Designing a minibinder against an archaeal RelE/ParE family toxin

The target is a type II toxin-antitoxin system RelE/ParE family toxin from Archaea, or possibly one domain of it.

Target sequence: MIFPIDLLRAARKELNKLDRKNAENILNHLAEIKLDPFRPRPGMNIDKVEGNRKPPAYRLRIGRLRIEYLVIEDEGKIVVFRIFMKKRSSDCR

Starting binder: SAEEAVELFENIKNELLETKDFEKSINKMDDAYDEAVDKYPDGLYEIVFAYMSFYDAVDELINQ

Computed backbone of the complex, before any changes:
Amino acid sequence: MIFPIDLLRAARKELNKLDRKNAENILNHLAEIKLDPFRPRPGMNIDKVEGNRKPPAYRLRIGRLRIEYLVIEDEGKIVVFRIFMKKRSSDCR
Amino acid sequence: SAEEAVELFENIKNELLETKDFEKSINKMDDAYDEAVDKYPDGLYEIVFAYMSFYDAVDELINQ
């Protein structure tokens, strides 16, 4: 099961702000997401963002990077709608 | 609120359709989205789908 990935403009703009190594790392992980966007596995730290709503929304974590995406089976695609760097609290809690 | 953000998105889309001022409407929409998607996690779906609907309209007008 392979889904093409569509990056929304907001996500593409954030990707373009990252240094080359982070951007390449995200793209390599997205290539793996196409194979199975649902299942967390070694090297693919995936959380569900929304509960039981459709289409499902997920978060891929890469260090402090967060990539949030929808899996829209009706359209046969994955839509990346947000990319951001998680901010640490001052007390790291 | 998320409902207010979505209403704003729909208003910006309507302005695009009326004026066809792509640069103005795109800048307004991107700024509104960046704020809303961060502030209103409970309205995530409504916000993201309204954002996508705006760019569907942009694509439709360009391909016209």
């Amino acid at each position: 099961m392979i889904f093409p990935i569509d990056l929304l403009r907001a996500a593409r703009k954030e990707l373009n702000k990252l240094d080359r190594k982070n951007a390449e790392n995200i793209l390599n992980h997205l290539a793996e997401i196409k194979l199975d966007p649902f299942r967390p596995r070694p090297g693919m730290n995936i959380d569900k963002v929304e509960g039981n709503r459709k289409p499902p929304a997920y978060r891929l974590r890469i260090g402090r990077l967060r990539i949030e995406y929808l899996v829209i089976e009706d359209e046969g695609k994955i839509v990346v709608f947000r990319i951001f760097m998680k901010k640490r609290s001052s007390d790291c809690r | 609120s998320a409902e207010e953000a979505v209403e704003l998105f729909e208003n910006i889309k309507n302005e695009l359709l009326e004026t066809k001022d792509f640069e103005k409407s795109i800048n307004k929409m991107d700024d509104a989205y960046d704020e809303a998607v961060d502030k209103y996690p409970d309205g995530l779906y409504e916000i993201v789908f309204a954002y996508m609907s705006f760019y569907d309209a942009v694509d439709e007008l360009i391909n016209q």

Every structure and every change in binding described here is a computed prediction, and none has been confirmed by measurement.

1. The first variant combines Pro41Leu, Leu44Ile and Tyr55Glu. In the starting binder, loop residue Pro41 has no steady contact, Leu44 rests on target Phe81, and Tyr55 lies against target Arg9. Is this variant predicted to bind worse than the start? Result: No, better, and it becomes the running best. Leu41 reaches target Val49 and Phe81, Ile44 stays on Phe81, and Glu55 touches target Leu8 and Arg9, hydrogen bonding to the latter's backbone. The binder shifts, bringing its Val48 onto target Leu70 and its Phe49 onto target Ile72, while its Tyr45 gives up two backbone hydrogen bonds. Broader hydrophobic contact may explain the gain, though no single edit can claim it.

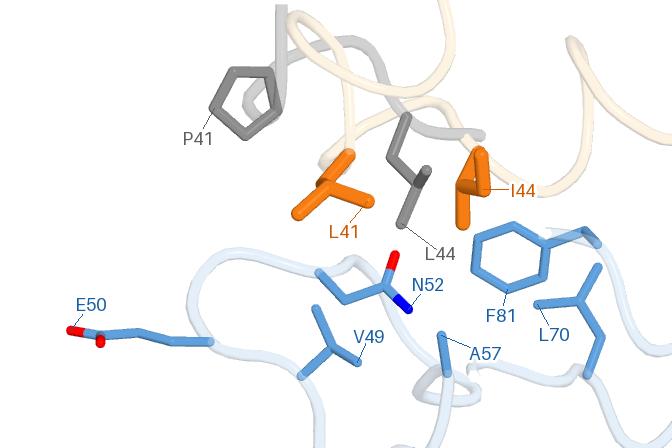
Leu44Ile and Pro41Leu near target Val49 and Phe81, with old side chains gray, new ones orange and target residues blue. Here and below, any dashes link polar atoms that lie close in one sampled model; the text goes by what most predictions agree on, which may be fewer bonds.

2. Binder Tyr51, in helix 3, sits against target Leu8 and Arg9 and hydrogen bonds to the backbone of Ala10. Does Tyr51Gln leave predicted binding better or worse than the running best? Result: Much worse. The variant has no reliable placement on the target. Glutamine can form hydrogen bonds, but it probably lacks the reach and broad ring that let tyrosine bond and pack at once.

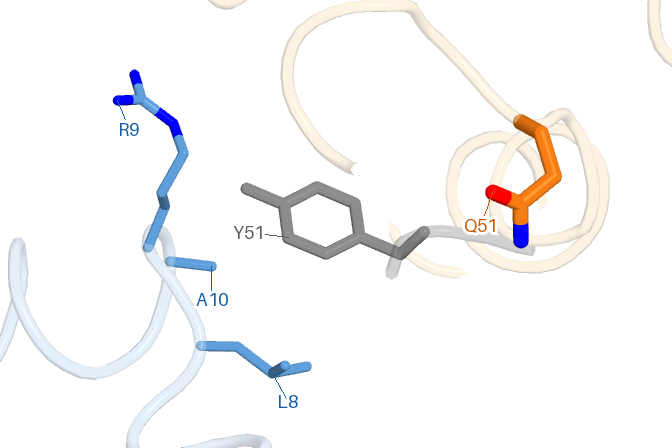
Tyr51Gln, overlaid on the earlier pose, with target Leu8, Arg9 and Ala10.

3. In helix 2, binder Tyr33 touches target Ala10 and hydrogen bonds to the backbone of target Phe81. Tyr33Leu: keep or toss, going by predicted binding? Result: Toss; it worsens sharply, and the binding arrangement becomes uncertain. Leucine is hydrophobic, but its side chain is shorter and cannot hydrogen bond, so it likely fails to link these two parts of the target.

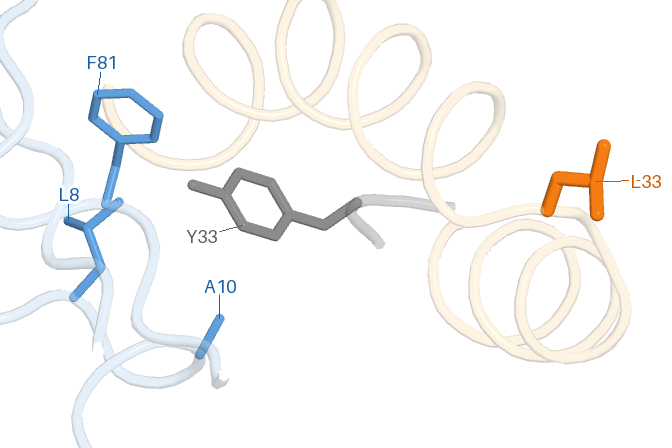
Tyr33Leu, overlaid on the earlier pose, with target Leu8, Ala10 and Phe81.

4. Next come Ile26Thr, Asp38Val and Leu41Phe. Binder Ile26 only grazes target Arg9, Asp38 forms a salt bridge with target Arg82, and Leu41 lies on target Val49 and Phe81. Is the variant expected to bind worse than the running best? Result: Yes, far worse, with no dependable model of the complex. Valine cannot pair with arginine's charge, and phenylalanine may crowd the space that leucine fills, but the effects cannot be separated.

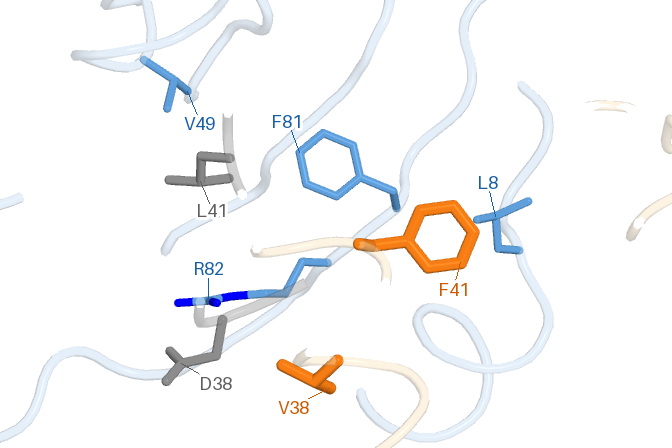
Leu41Phe and Asp38Val, overlaid on the earlier pose, with target Val49, Phe81 and Arg82.

5. Consider Tyr45Asp, Tyr51Phe and Met52Glu. Binder Tyr45 rests on target Pro55 and Leu70 and bonds to the backbone of Pro56. Binder Tyr51 touches target Leu8 and Arg9 and bonds to Ala10, while Met52 also meets Leu8. Does modelled binding come out better or worse? Result: Much worse, and the binder finds no convincing position. Two acids replace side chains that covered hydrophobic surface, and position 51 loses its hydroxyl. Any of these could be costly.

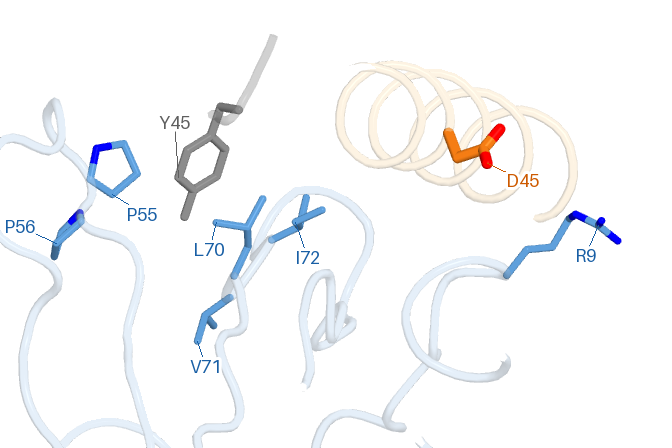
Tyr45Asp, overlaid on the earlier pose, with target Pro55, Pro56 and Leu70.

6. Asp30Glu, Val37Ile and Asp38Glu each add one carbon to helix 2. Binder Asp30 pairs with target Lys13, while Val37 leans on target Arg82 and Asp38 pairs with it. Keep or toss, on predicted binding? Result: Toss; it worsens. Glu30 keeps its salt bridge and Ile37 additionally reaches target Phe81, but Glu38 hardly meets Arg82. Binder Asp34 comes close to the like charge of target Glu14. Binder Tyr45 regains two backbone bonds, while Val48 and Phe49 leave target Leu70 and Ile72. Preserving charge may not be enough when side-chain length changes the fit.

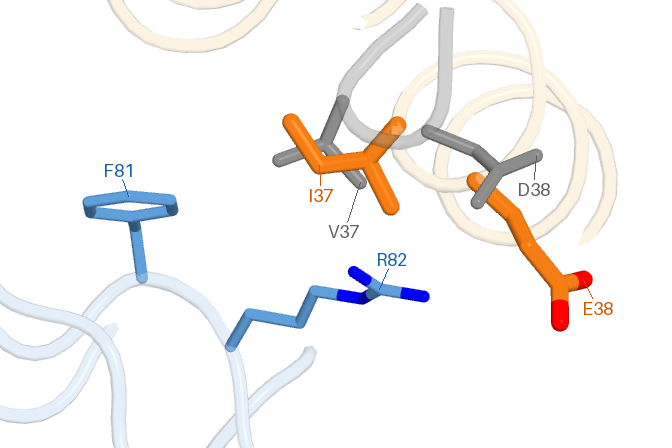
Val37Ile and Asp38Glu beside target Phe81 and Arg82.

7. Now take Phe49Leu, Tyr51Ser and Glu55Ala. Binder Phe49 touches target Ile72, while Tyr51 and Glu55 both lie on target Leu8 and Arg9, bonding to the backbones of Ala10 and Arg9 respectively. Is predicted binding worse than for the running best? Result: Yes, by a wide margin, and no trustworthy arrangement emerges. All three side chains shrink, probably stripping contact from helix 3. Losing Tyr51 may be enough, given variant 2.

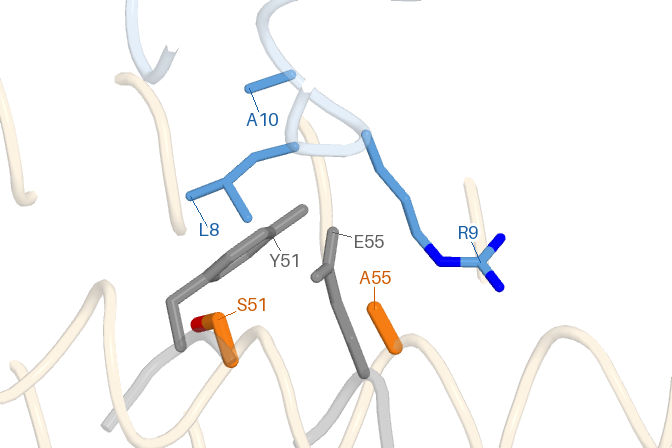
Tyr51Ser and Glu55Ala beside target Leu8, Arg9 and Ala10.

8. This variant carries Tyr33Phe, Val37Ala and Tyr45Phe. The two binder tyrosines bond to the target backbone, Tyr33 at Phe81 and Tyr45 at Pro56, and Val37 rests on target Arg82. Is binding expected to be better or worse? Result: Far worse. Phe33 touches target Leu8, Ala10 and Phe81, Ala37 still meets Arg82, and Phe45 stays on target Pro55 and Leu70. The packing survives but both hydrogen bonds vanish, which suggests that at least one hydroxyl matters, although the smaller Ala37 may share the blame.

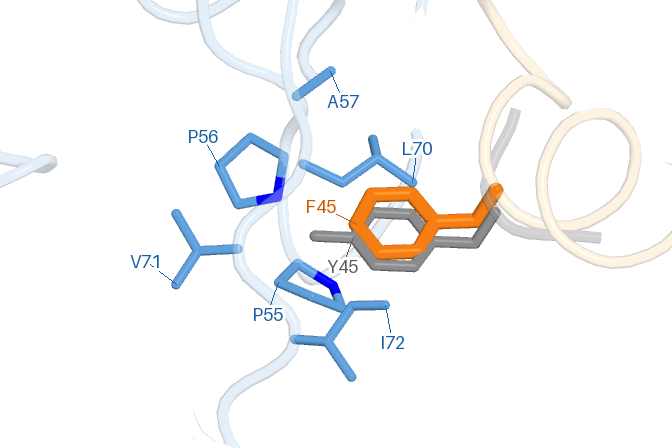
Tyr45Phe beside target Pro55, Pro56 and Leu70.

9. Binder Met52, in helix 3, lies against target Leu8. Met52Leu: keep or toss, as far as computed binding goes? Result: Toss; it falls steeply. Leu52 still touches Leu8, so the contacts do not explain the loss. Perhaps methionine's flexible, unbranched chain fits where a branched one cannot settle.

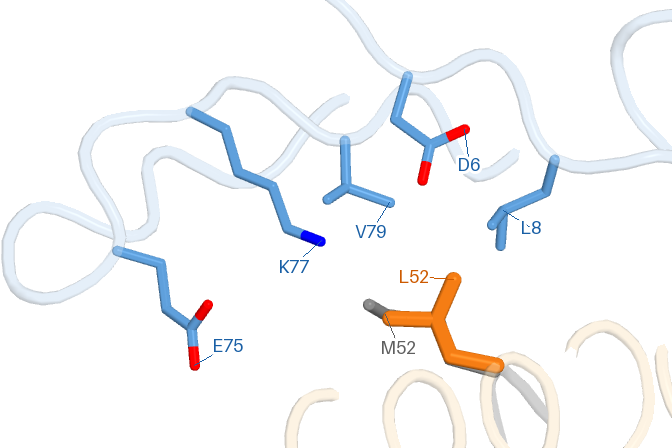
Met52Leu with target Leu8, Lys77 and Val79.

10. Here the edits are Ile26Lys, Leu41Gln and Tyr45Leu. Binder Ile26 brushes target Arg9, Leu41 covers target Val49 and Phe81, and Tyr45 sits on target Pro55 and Leu70 while bonding to Pro56. Is the variant predicted to bind worse? Result: Yes, much worse, and its position on the target is unresolved. Possible causes include a positive charge near Arg9, a polar amide on a hydrophobic patch, and the missing ring and hydrogen bond at position 45.

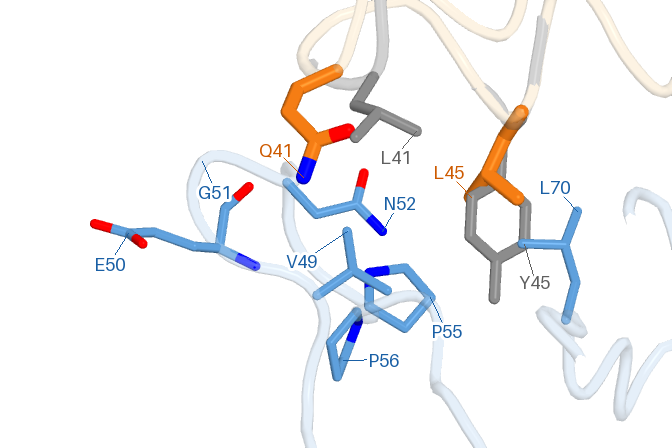
Tyr45Leu and Leu41Gln, overlaid on the earlier pose, with target Val49, Pro55 and Leu70.

11. Binder Asp38 makes a salt bridge with target Arg82. Does Asp38Tyr leave modelled binding better or worse than the running best? Result: Far worse, with no credible bound arrangement. An aromatic ring can lie against arginine, but here it apparently cannot replace the charge pair. Together with the variants carrying valine and glutamate, this points to a need for a short acid.

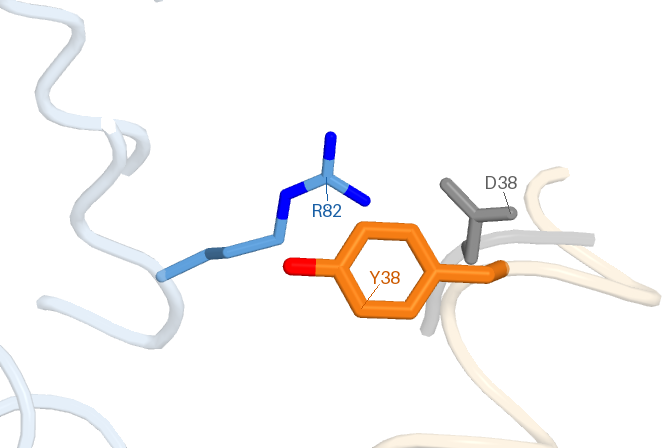
Asp38Tyr, overlaid on the earlier pose, with target Arg82.

12. Binder Tyr45 rests on target Pro55 and Leu70 and hydrogen bonds to the backbone of Pro56. Tyr45His: keep or toss, on predicted binding? Result: Either; binding looks about equal, so the running best retains tyrosine. His45 touches target Arg53, Pro56 and Leu70 and bonds to the backbone of Pro55. Histidine probably serves because it too combines a flat ring with a hydrogen-bonding group. Aspartate, phenylalanine and leucine each lack one or both, though they were tried only alongside other edits.

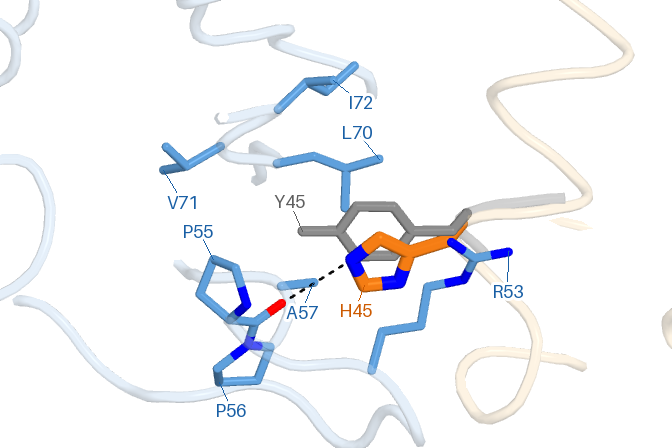
Tyr45His with target Arg53, Pro55, Pro56 and Leu70.

13. Take Leu41Phe, Val48Asn and Phe49Leu together. Binder Leu41 touches target Val49 and Phe81, Val48 meets target Leu8, Leu70 and Phe81, and Phe49 reaches target Ile72. Is the variant expected to bind worse than the running best? Result: Yes, far worse, and the complex cannot be modelled with confidence. A polar asparagine among three hydrophobic target residues is a plausible cause, but the other two edits have also appeared only in variants that fared badly.

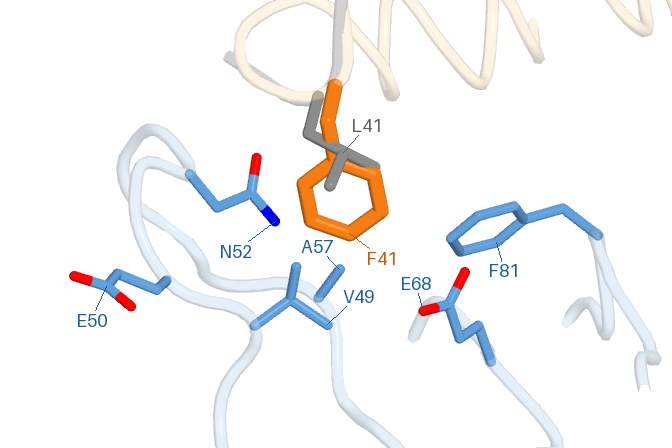
Leu41Phe, overlaid on the earlier pose, with target Val49 and Phe81.

14. Binder Val37 leans on target Arg82, next to the salt bridge made by binder Asp38. Does Val37Tyr make predicted binding better or worse? Result: Worse. Tyr37 still lies on Arg82 and gains no new partner, so the contacts offer no clear reason. The large ring may simply fit this spot less well than compact valine.

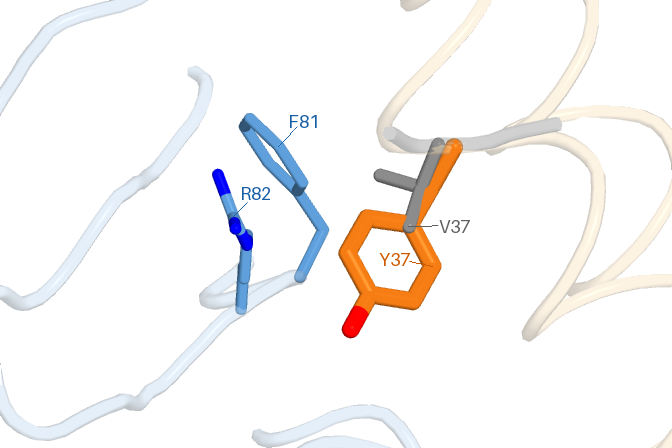
Val37Tyr beside target Phe81 and Arg82.

15. Binder Glu55 touches target Leu8 and Arg9 and hydrogen bonds to the backbone of Arg9. Glu55Trp: keep or toss, going by computed binding? Result: Keep; it improves, and this variant becomes the running best. Trp55 lies against Arg9 alone, without the hydrogen bond. Its broad, electron-rich ring may suit arginine's flat, positive side chain well enough to outweigh the lost contacts. The original tyrosine also touched Arg9, but it was never replaced on its own, so its merit relative to glutamate is unknown.

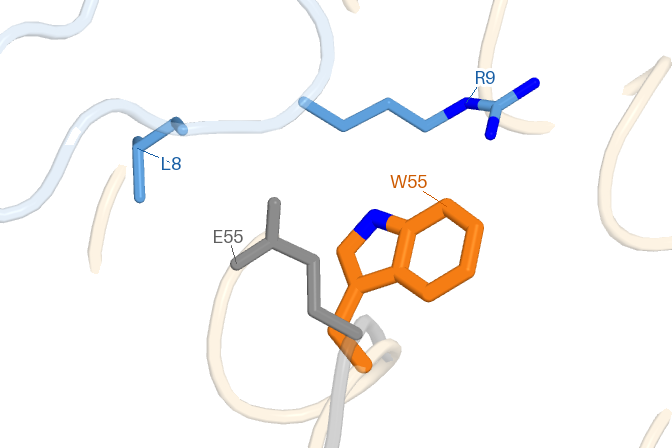
Glu55Trp beside target Leu8 and Arg9.

16. Val37Lys comes with Leu41Pro and Ile44Leu, which restore two starting residues. Binder Val37 rests on target Arg82, Leu41 on target Val49 and Phe81, and Ile44 on Phe81. Is predicted binding worse than for the running best? Result: Yes, much worse. Lys37 scarcely reaches Arg82, Pro41 has no steady partner, and Leu44 remains on Phe81. The binder shifts, and among other changes its Val48 leaves target Leu70 and its Tyr45 trades backbone bonds at target Pro56 and Val71 for one at Ala57. Lost hydrophobic cover and a lysine near a like charge could both contribute.

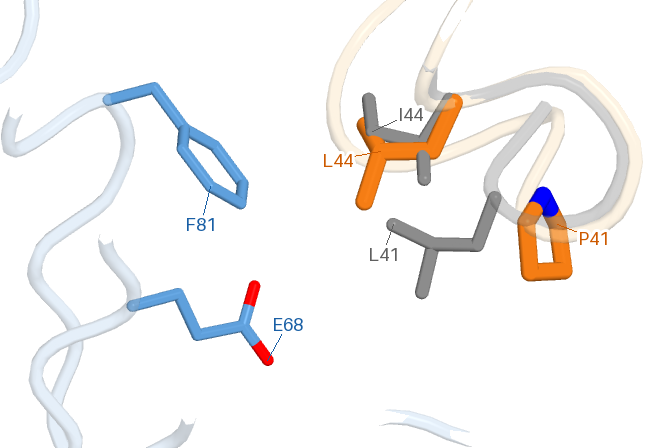
Leu41Pro and Ile44Leu near target Glu68 and Phe81, with the old binder overlaid on the new pose.

The overall best is variant 15, which differs from the start by Pro41Leu, Leu44Ile and Tyr55Trp. It is predicted to bind far better than the starting design, with a confidently modelled interface.

Final binder: SAEEAVELFENIKNELLETKDFEKSINKMDDAYDEAVDKYLDGIYEIVFAYMSFWDAVDELINQ

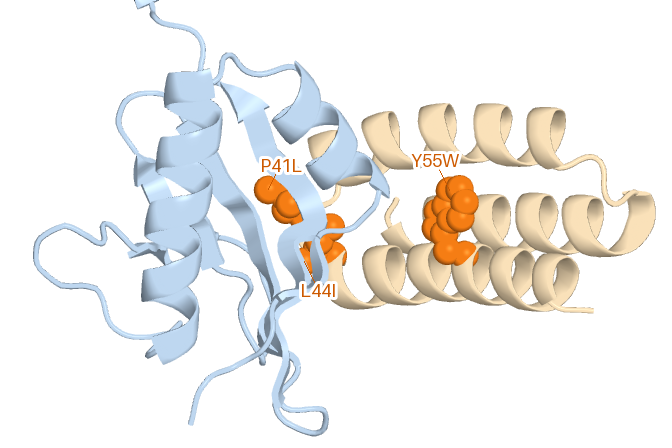
The whole final complex, with the target pale blue, the binder pale orange and the side chains that differ from the start as orange spheres.

What, then, does this target want? The predictions favor hydrophobic cover over its exposed strands and neighbouring loops: binder Leu41 on target Val49 and Phe81, Ile44 on Phe81, Val48 on Leu70 and Phe81, and Phe49 on Ile72. Those four positions were tested only in combinations. At target Leu8, binder methionine at position 52 is strongly favored over leucine.

They also favor rings that both pack and hydrogen bond to the target backbone: binder Tyr33 at target Phe81, Tyr51 at Ala10, and tyrosine or histidine at position 45 by the Pro55–Pro56 loop. The target's basic residues are met by binder Asp30 at Arg9 and Lys13, Asp38 and compact Val37 at Arg82, and Trp55 at Arg9.

The predictions argue against removing those hydrogen-bonding rings, putting polar or charged groups on the hydrophobic surface, adding bulk at position 37, or replacing the short acid at position 38. Even a conservative swap can be costly when the fit depends on a side chain's length and shape.